# Mutating an antibody Fv against a bacterial DUF5615 protein

The target is a bacterial DUF5615 domain-containing protein, possibly a single domain of it. The Fv sits on a surface of helix, loop and strand that combines small nonpolar side chains, exposed backbone and arginines. All structures and binding effects here are computed predictions, and none is a measurement.

Target: MPRTIRFHLDENCSKSICEGLRRRGVDVSTTPEAGLAGSGDEQQLAHCLANGRVLFTQDRDFLRLDAQGVPHAGVVYCVKDTKSVGELIQCLVLIWEIYEPADLAGRVEYP

Starting Fv: VH: EVQLLESGGGLVQPGGSLRLSCAASGLTFSDSPMTWVRQAPGKGLEWVSGIFADGDSTYYADSVKGRFTISRDNSKNTLYLQMNSLRAEDTAVYYCAKTSVTRAGLDYWGQGTLVTVSS VL: DIQMTQSPSSLSASVGDRVTITCRSSQGISYLLAWYQQKPEKAPQSLIYAATNLQSGVPSRFSGSGSGTDFTLTISNLQPEDFATYYCQQALIYRGTFGGGTKVEIK

Numbering is sequential along each chain rather than by an antibody scheme. Binder residues are prefixed VH or VL, and unprefixed residues belong to the target.

Initially, VH P33, VH F52, VH A53 and VH V101 surround the stretch from A46 to G52, while VH D54, VH D56 and VH S57 engage R6. VL lies against P71, P101, A102, A105 and R107, among others. Each round mutates the baseline, the best design so far, and is compared with it.

## Round 1: VH D31M + VH Y59R

VH D31 only grazes A50, and VH Y59 only grazes P101. With these mutations, predicted affinity for the target falls sharply. No reliable pose emerges, and the faint original contacts do not explain the loss.

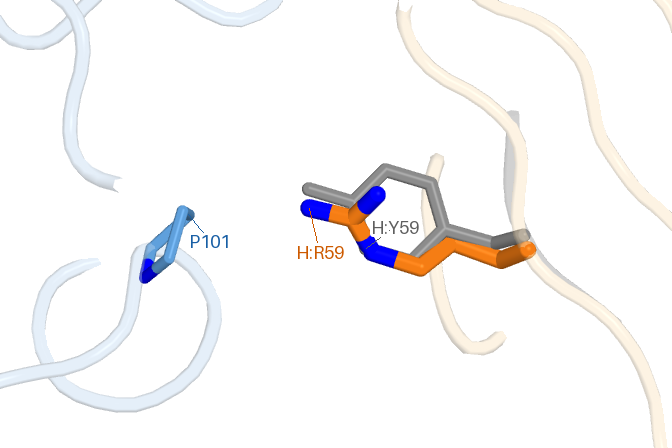
VH Y59R near P101, overlaid on the baseline pose, with the old side chain gray, the new one orange and target residues blue. In every panel, a dashed line is a polar contact in that particular model; a bond that most other predictions lack is treated as absent in the text.

## Round 2: VH A53V

VH A53, in CDR-H2, rests against A50 and shares a backbone-to-backbone hydrogen bond with it. Carrying valine, the modelled complex appears far less stable than the baseline. Its pose is uncertain, but a branched side chain plausibly crowds this close approach of backbones.

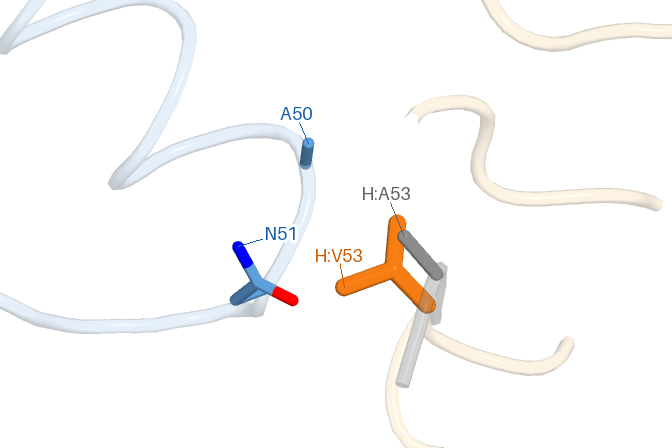
VH A53V beside A50 and N51, overlaid on the baseline pose.

## Round 3: VH R103Q + VL L92R

VH R103, in CDR-H3, brushes P71, and VL L92, in CDR-L3, lies against A105. The predicted call on this pair is better, and both mutations enter the baseline.

VH Q103 remains marginal. VL R92 keeps the A105 contact and hydrogen-bonds to the A102 backbone. VL Y94 gains a hydrogen bond to the G52 backbone, while VL G28 loses its bond to R107. The new bonds may outweigh repulsion between VL R92 and nearby R107, though neither mutation is tested alone.

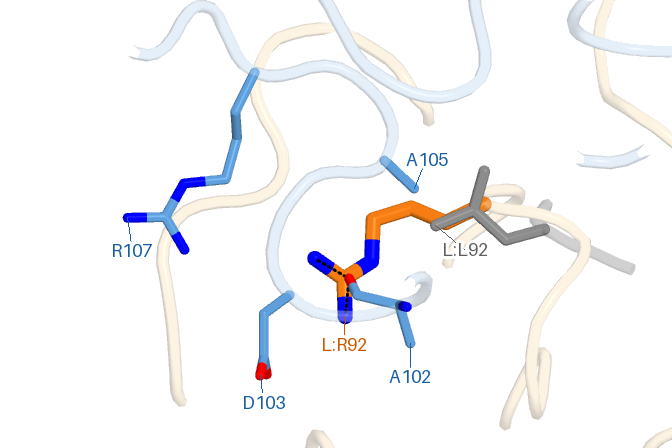
VL L92R among A102, D103, A105 and R107.

## Round 4: VL G28W + VL L32F

In CDR-L1, VL G28 now has no consistent contact, and VL L32 touches P71 and G106. Put simply, the pair is predicted to make the binder stick more tightly, and both mutations are kept.

VL W28 lies against R107, and VL F32 against P71. VH D54 gains packing with N51, VL I93 shifts from L49 to A102, and VL Y94 releases G52 and P101. Aromatic faces suit both arginine and proline, which may explain the gain, but the credit cannot be divided.

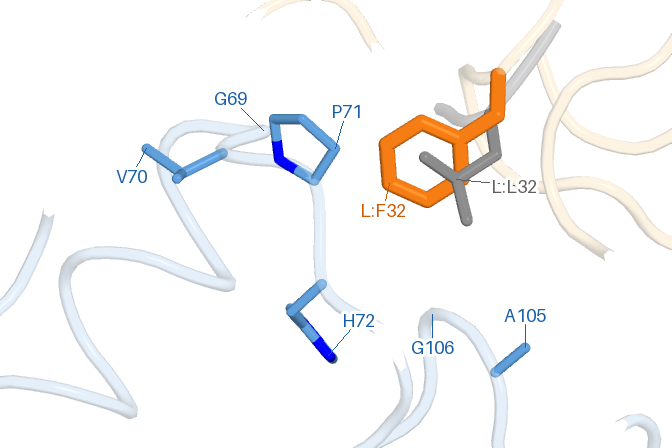
VL L32F near V70, P71 and G106.

## Round 5: VL Y94F

VL Y94, in CDR-L3, now only skims A102. According to the prediction, removing its hydroxyl makes the binder better at holding the target, and the mutation joins the baseline. VL F94 has no persistent target contact, so the contacts leave this gain unexplained.

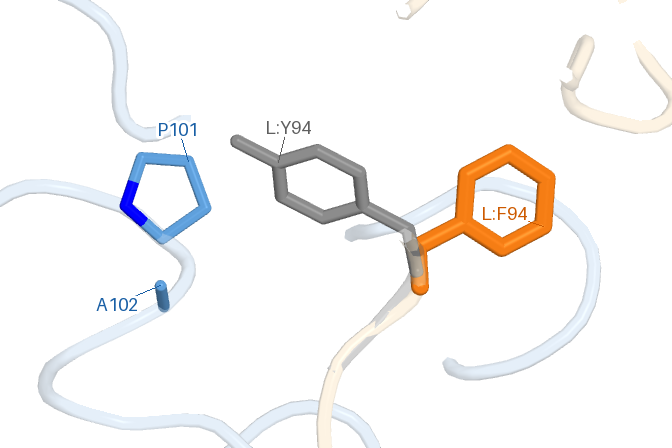
VL Y94F near P101 and A102.

## Round 6: VH F52Y + VL F32L

In the current baseline, VH F52 covers A50, N51 and G52, and VL F32 covers V70 and P71. With these mutations, computed affinity falls steeply, and the baseline stands.

VH Y52 loses A50, and VL L32 scarcely reaches P71. Packing of VH D54 with N51 and VL W28 with R107 also disappears, although VL Y31 gains contact with G69. Looser packing in both chains is a likely cause.

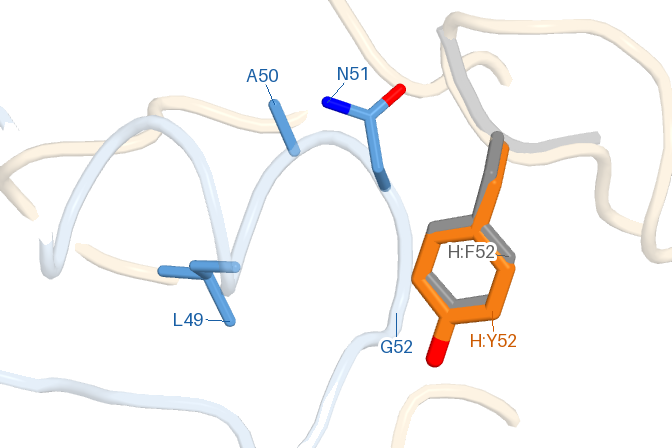
VH F52Y beside A50, N51 and G52.

## Round 7: VH D54Y + VL F32L

VH D54, in CDR-H2, forms a salt bridge with R6 and meets N51 through packing and a backbone hydrogen bond. VL F32 rests on V70 and P71. Carrying both mutations, the predicted complex appears much less stable than the baseline. No dependable pose results. Tyrosine cannot replace the negative charge, and leucine may cover less of P71.

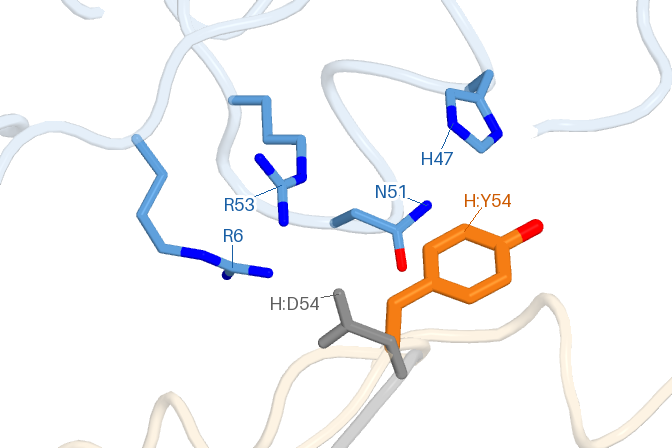
VH D54Y near R6 and N51, overlaid on the baseline pose.

## Round 8: VH F52S + VH V101W

VH F52 spans A50 to G52, while VH V101, in CDR-H3, fits against A46, L49 and A50. The computed call is far worse. The binder finds no settled placement. Serine removes a broad nonpolar face and tryptophan may overfill the space beside the helix, so either could be responsible.

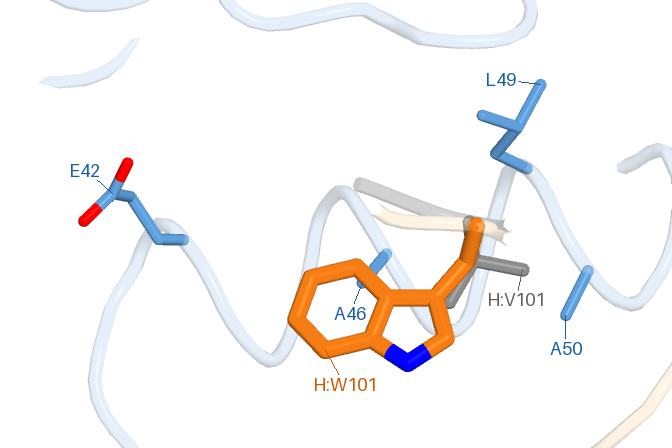
VH V101W beside E42, A46, L49 and A50.

## Round 9: VH Q103H + VL F32M

VH Q103 lightly touches P71, and VL F32 contacts V70 and P71. Put simply, this pair is expected to make the binder stick less tightly, and it is not kept.

VH H103 stays peripheral, and VL M32 holds P71 but loses V70. VL W28 gains G106 and VL R92 gains packing with A105, but VH loses some packing at A50, N51 and P71. Flexible methionine may support this loop less well than a flat ring, although its effect is not isolated.

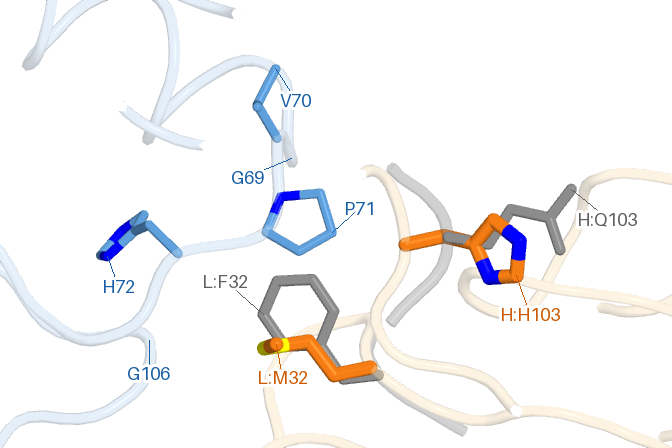
VL F32M + VH Q103H around V70, P71 and G106.

## Round 10: VH D54Y + VL I93F

VH D54 engages R6 and N51, and VL I93, in CDR-L3, leans on A102. According to the prediction, these mutations make the binder much worse at holding the target. The pose is unresolved. As in round 7, loss of the salt bridge is a plausible cause, leaving the role of VL F93 unknown.

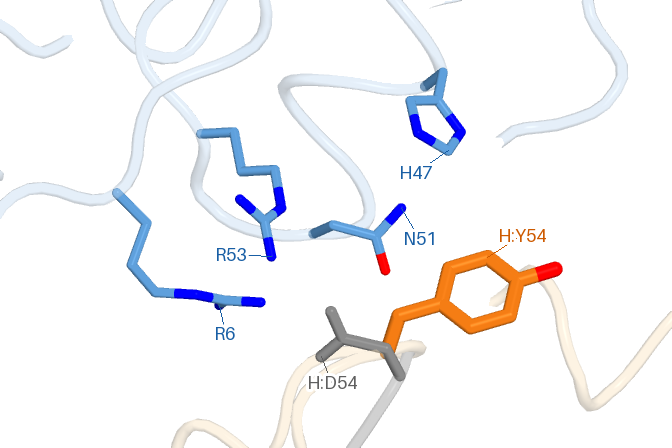
VH D54Y near R6, H47, N51 and R53, overlaid on the baseline pose.

## Round 11: VH D54Q + VL R92Y

VH D54 pairs with R6, and VL R92 now hydrogen-bonds to the backbone of A102 and A105. With this pair, predicted affinity drops greatly. No trustworthy pose remains. Glutamine lacks the charge and tyrosine lacks arginine's array of donors, so both polar anchors may suffer.

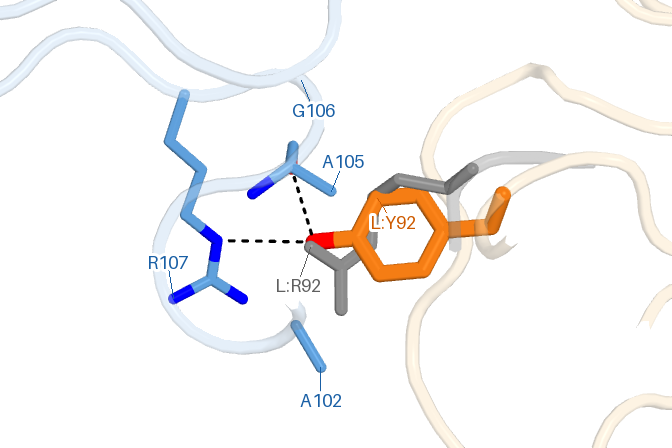
VL R92Y near A102, A105, G106 and R107.

## Round 12: VH P33V + VH F52M

VH P33, in CDR-H1, sits against A50, and VH F52 lies across A50 to G52. Carrying these mutations, the modelled complex appears far less stable than the baseline. It has no clear pose. Both replacements are nonpolar, suggesting that shape matters here as well as hydrophobicity.

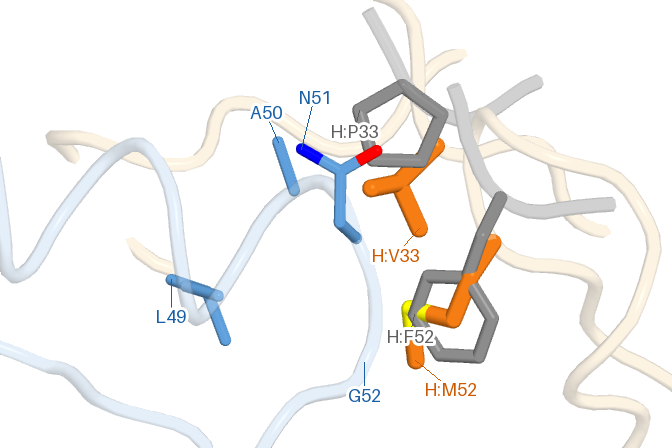
VH F52M + VH P33V around L49, A50, N51 and G52.

## Round 13: VH P33V

VH P33, which contacts A50, now changes alone. The predicted call is far worse. This mutation suffices to leave the pose undefined, perhaps because proline's compact ring both fits A50 and constrains the loop.

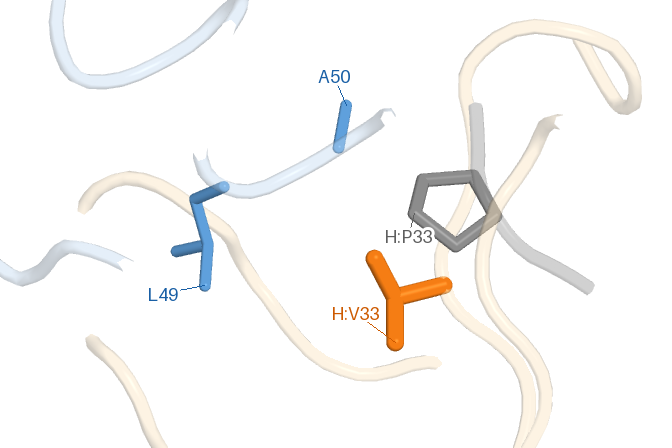
VH P33V beside L49 and A50.

## Round 14: VH F52L

The ring of VH F52 covers A50, N51 and G52. Put simply, leucine is predicted to make the binder stick much less tightly. No convincing pose forms. A branched aliphatic side chain probably cannot reproduce the ring's flat contact with the end of this helix.

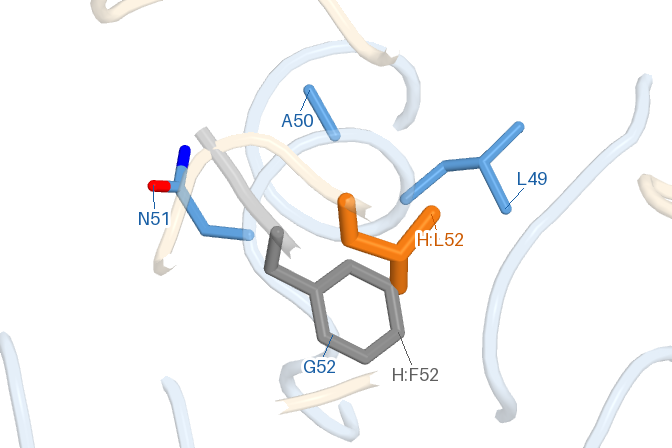
VH F52L beside A50, N51 and G52.

## Round 15: VH P33S + VL R92K

VH P33 touches A50, and VL R92 bonds to the backbone of A102 and A105. According to the prediction, the pair makes the binder far worse at holding the target. Its placement is uncertain. Serine, like valine, gives up the proline ring, though lysine may also contribute.

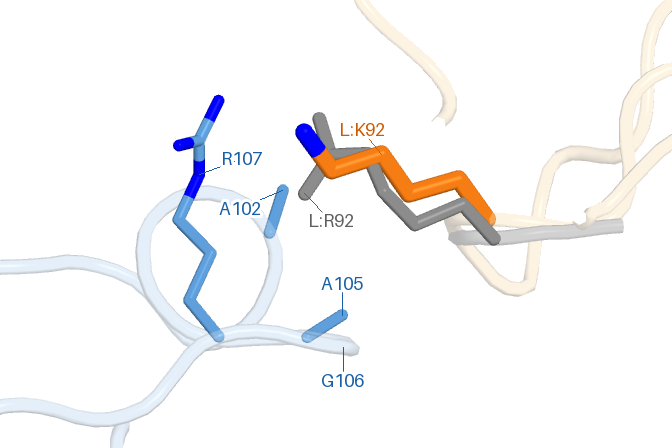
VL R92K near A102, A105 and R107, overlaid on the baseline pose.

## Round 16: VH D54N + VH T102W

VH D54 holds R6 and N51, whereas VH T102, in CDR-H3, just reaches P71. With these mutations, expected affinity falls sharply. Again there is no reliable pose. Asparagine nearly preserves aspartate's shape, which points to the lost charge, but the bulky tryptophan could also be responsible.

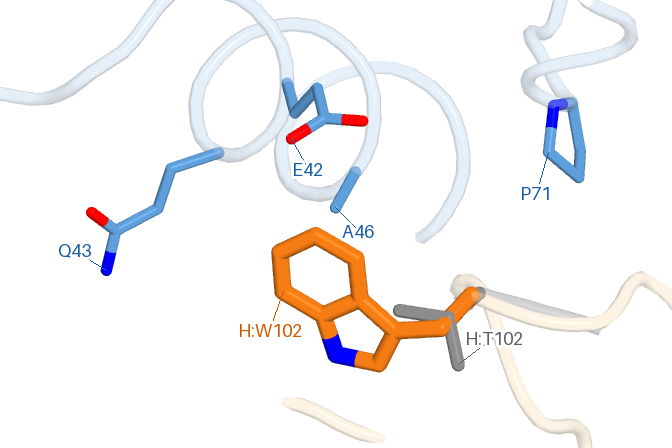
VH T102W near E42, Q43, A46 and P71.

## Round 17: VL R92K

VL R92 donates hydrogen bonds to the backbone of A102 and A105, close to R107. Carrying lysine, the computed complex appears far less stable than the baseline.

VL K92 keeps the A102 bond but merely rests against A105. The salt bridge from VH D56 to R6 disappears, as does packing of VH F52 with A50 and VL W28 with R107, while VL Y31 gains G69 and VL F32 gains G106. Since charge is unchanged, arginine's advantage probably lies in a guanidinium group that bridges neighbouring backbone carbonyls.

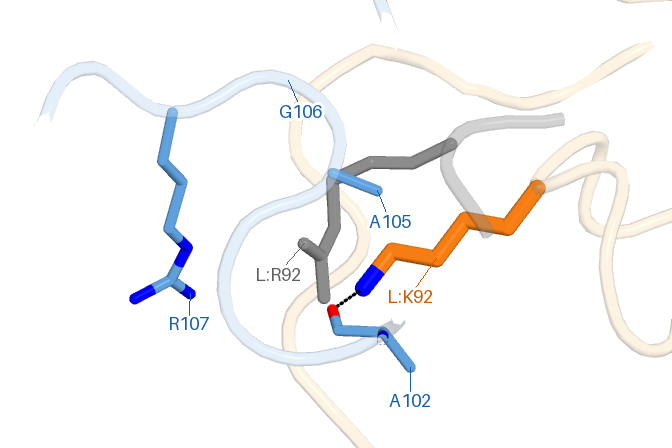
VL R92K among A102, A105, G106 and R107.

## Final design: VH R103Q + VL G28W + VL L32F + VL L92R + VL Y94F

The best design is the baseline set in round 5, which is predicted to bind far better than the starting Fv.

Final Fv: VH: EVQLLESGGGLVQPGGSLRLSCAASGLTFSDSPMTWVRQAPGKGLEWVSGIFADGDSTYYADSVKGRFTISRDNSKNTLYLQMNSLRAEDTAVYYCAKTSVTQAGLDYWGQGTLVTVSS VL: DIQMTQSPSSLSASVGDRVTITCRSSQWISYFLAWYQQKPEKAPQSLIYAATNLQSGVPSRFSGSGSGTDFTLTISNLQPEDFATYYCQQARIFRGTFGGGTKVEIK

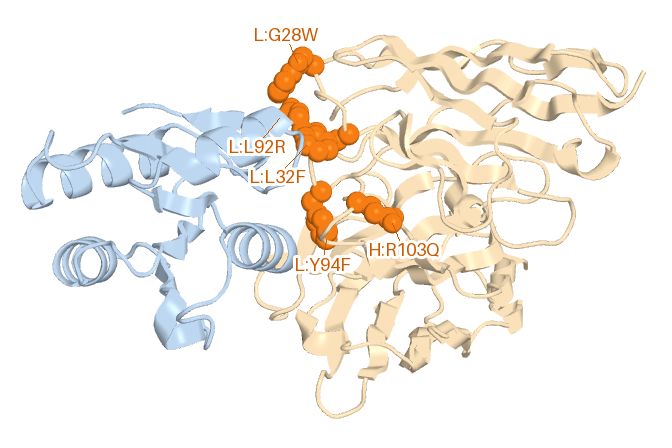
The whole final complex, with the target pale blue, the binder pale orange and side chains that differ from the start as orange spheres.

## What the predictions favor

Around A50, the predictions favor a close fit from proline at VH 33, phenylalanine at VH 52 and alanine at VH 53, each supported by a single mutation. VH V101 completes this patch. Facing R6, they favor aspartate at VH 54, alongside VH D56 and VH S57, although the neutral replacements at VH 54 all come paired with other mutations.

In VL, they favor arginine at position 92 for the backbone of A102 and A105 and, on evidence from paired mutations, tryptophan at VL 28 against R107 and phenylalanine at VL 32 against V70 and P71. Phenylalanine is preferred to tyrosine at VL 94, without an evident contact to explain it.

The changes to avoid are reshaping the side chains around A50, neutralizing VH D54 and removing the ring at VL 32. Even conservative exchanges such as VH A53V and VL R92K carry large predicted costs.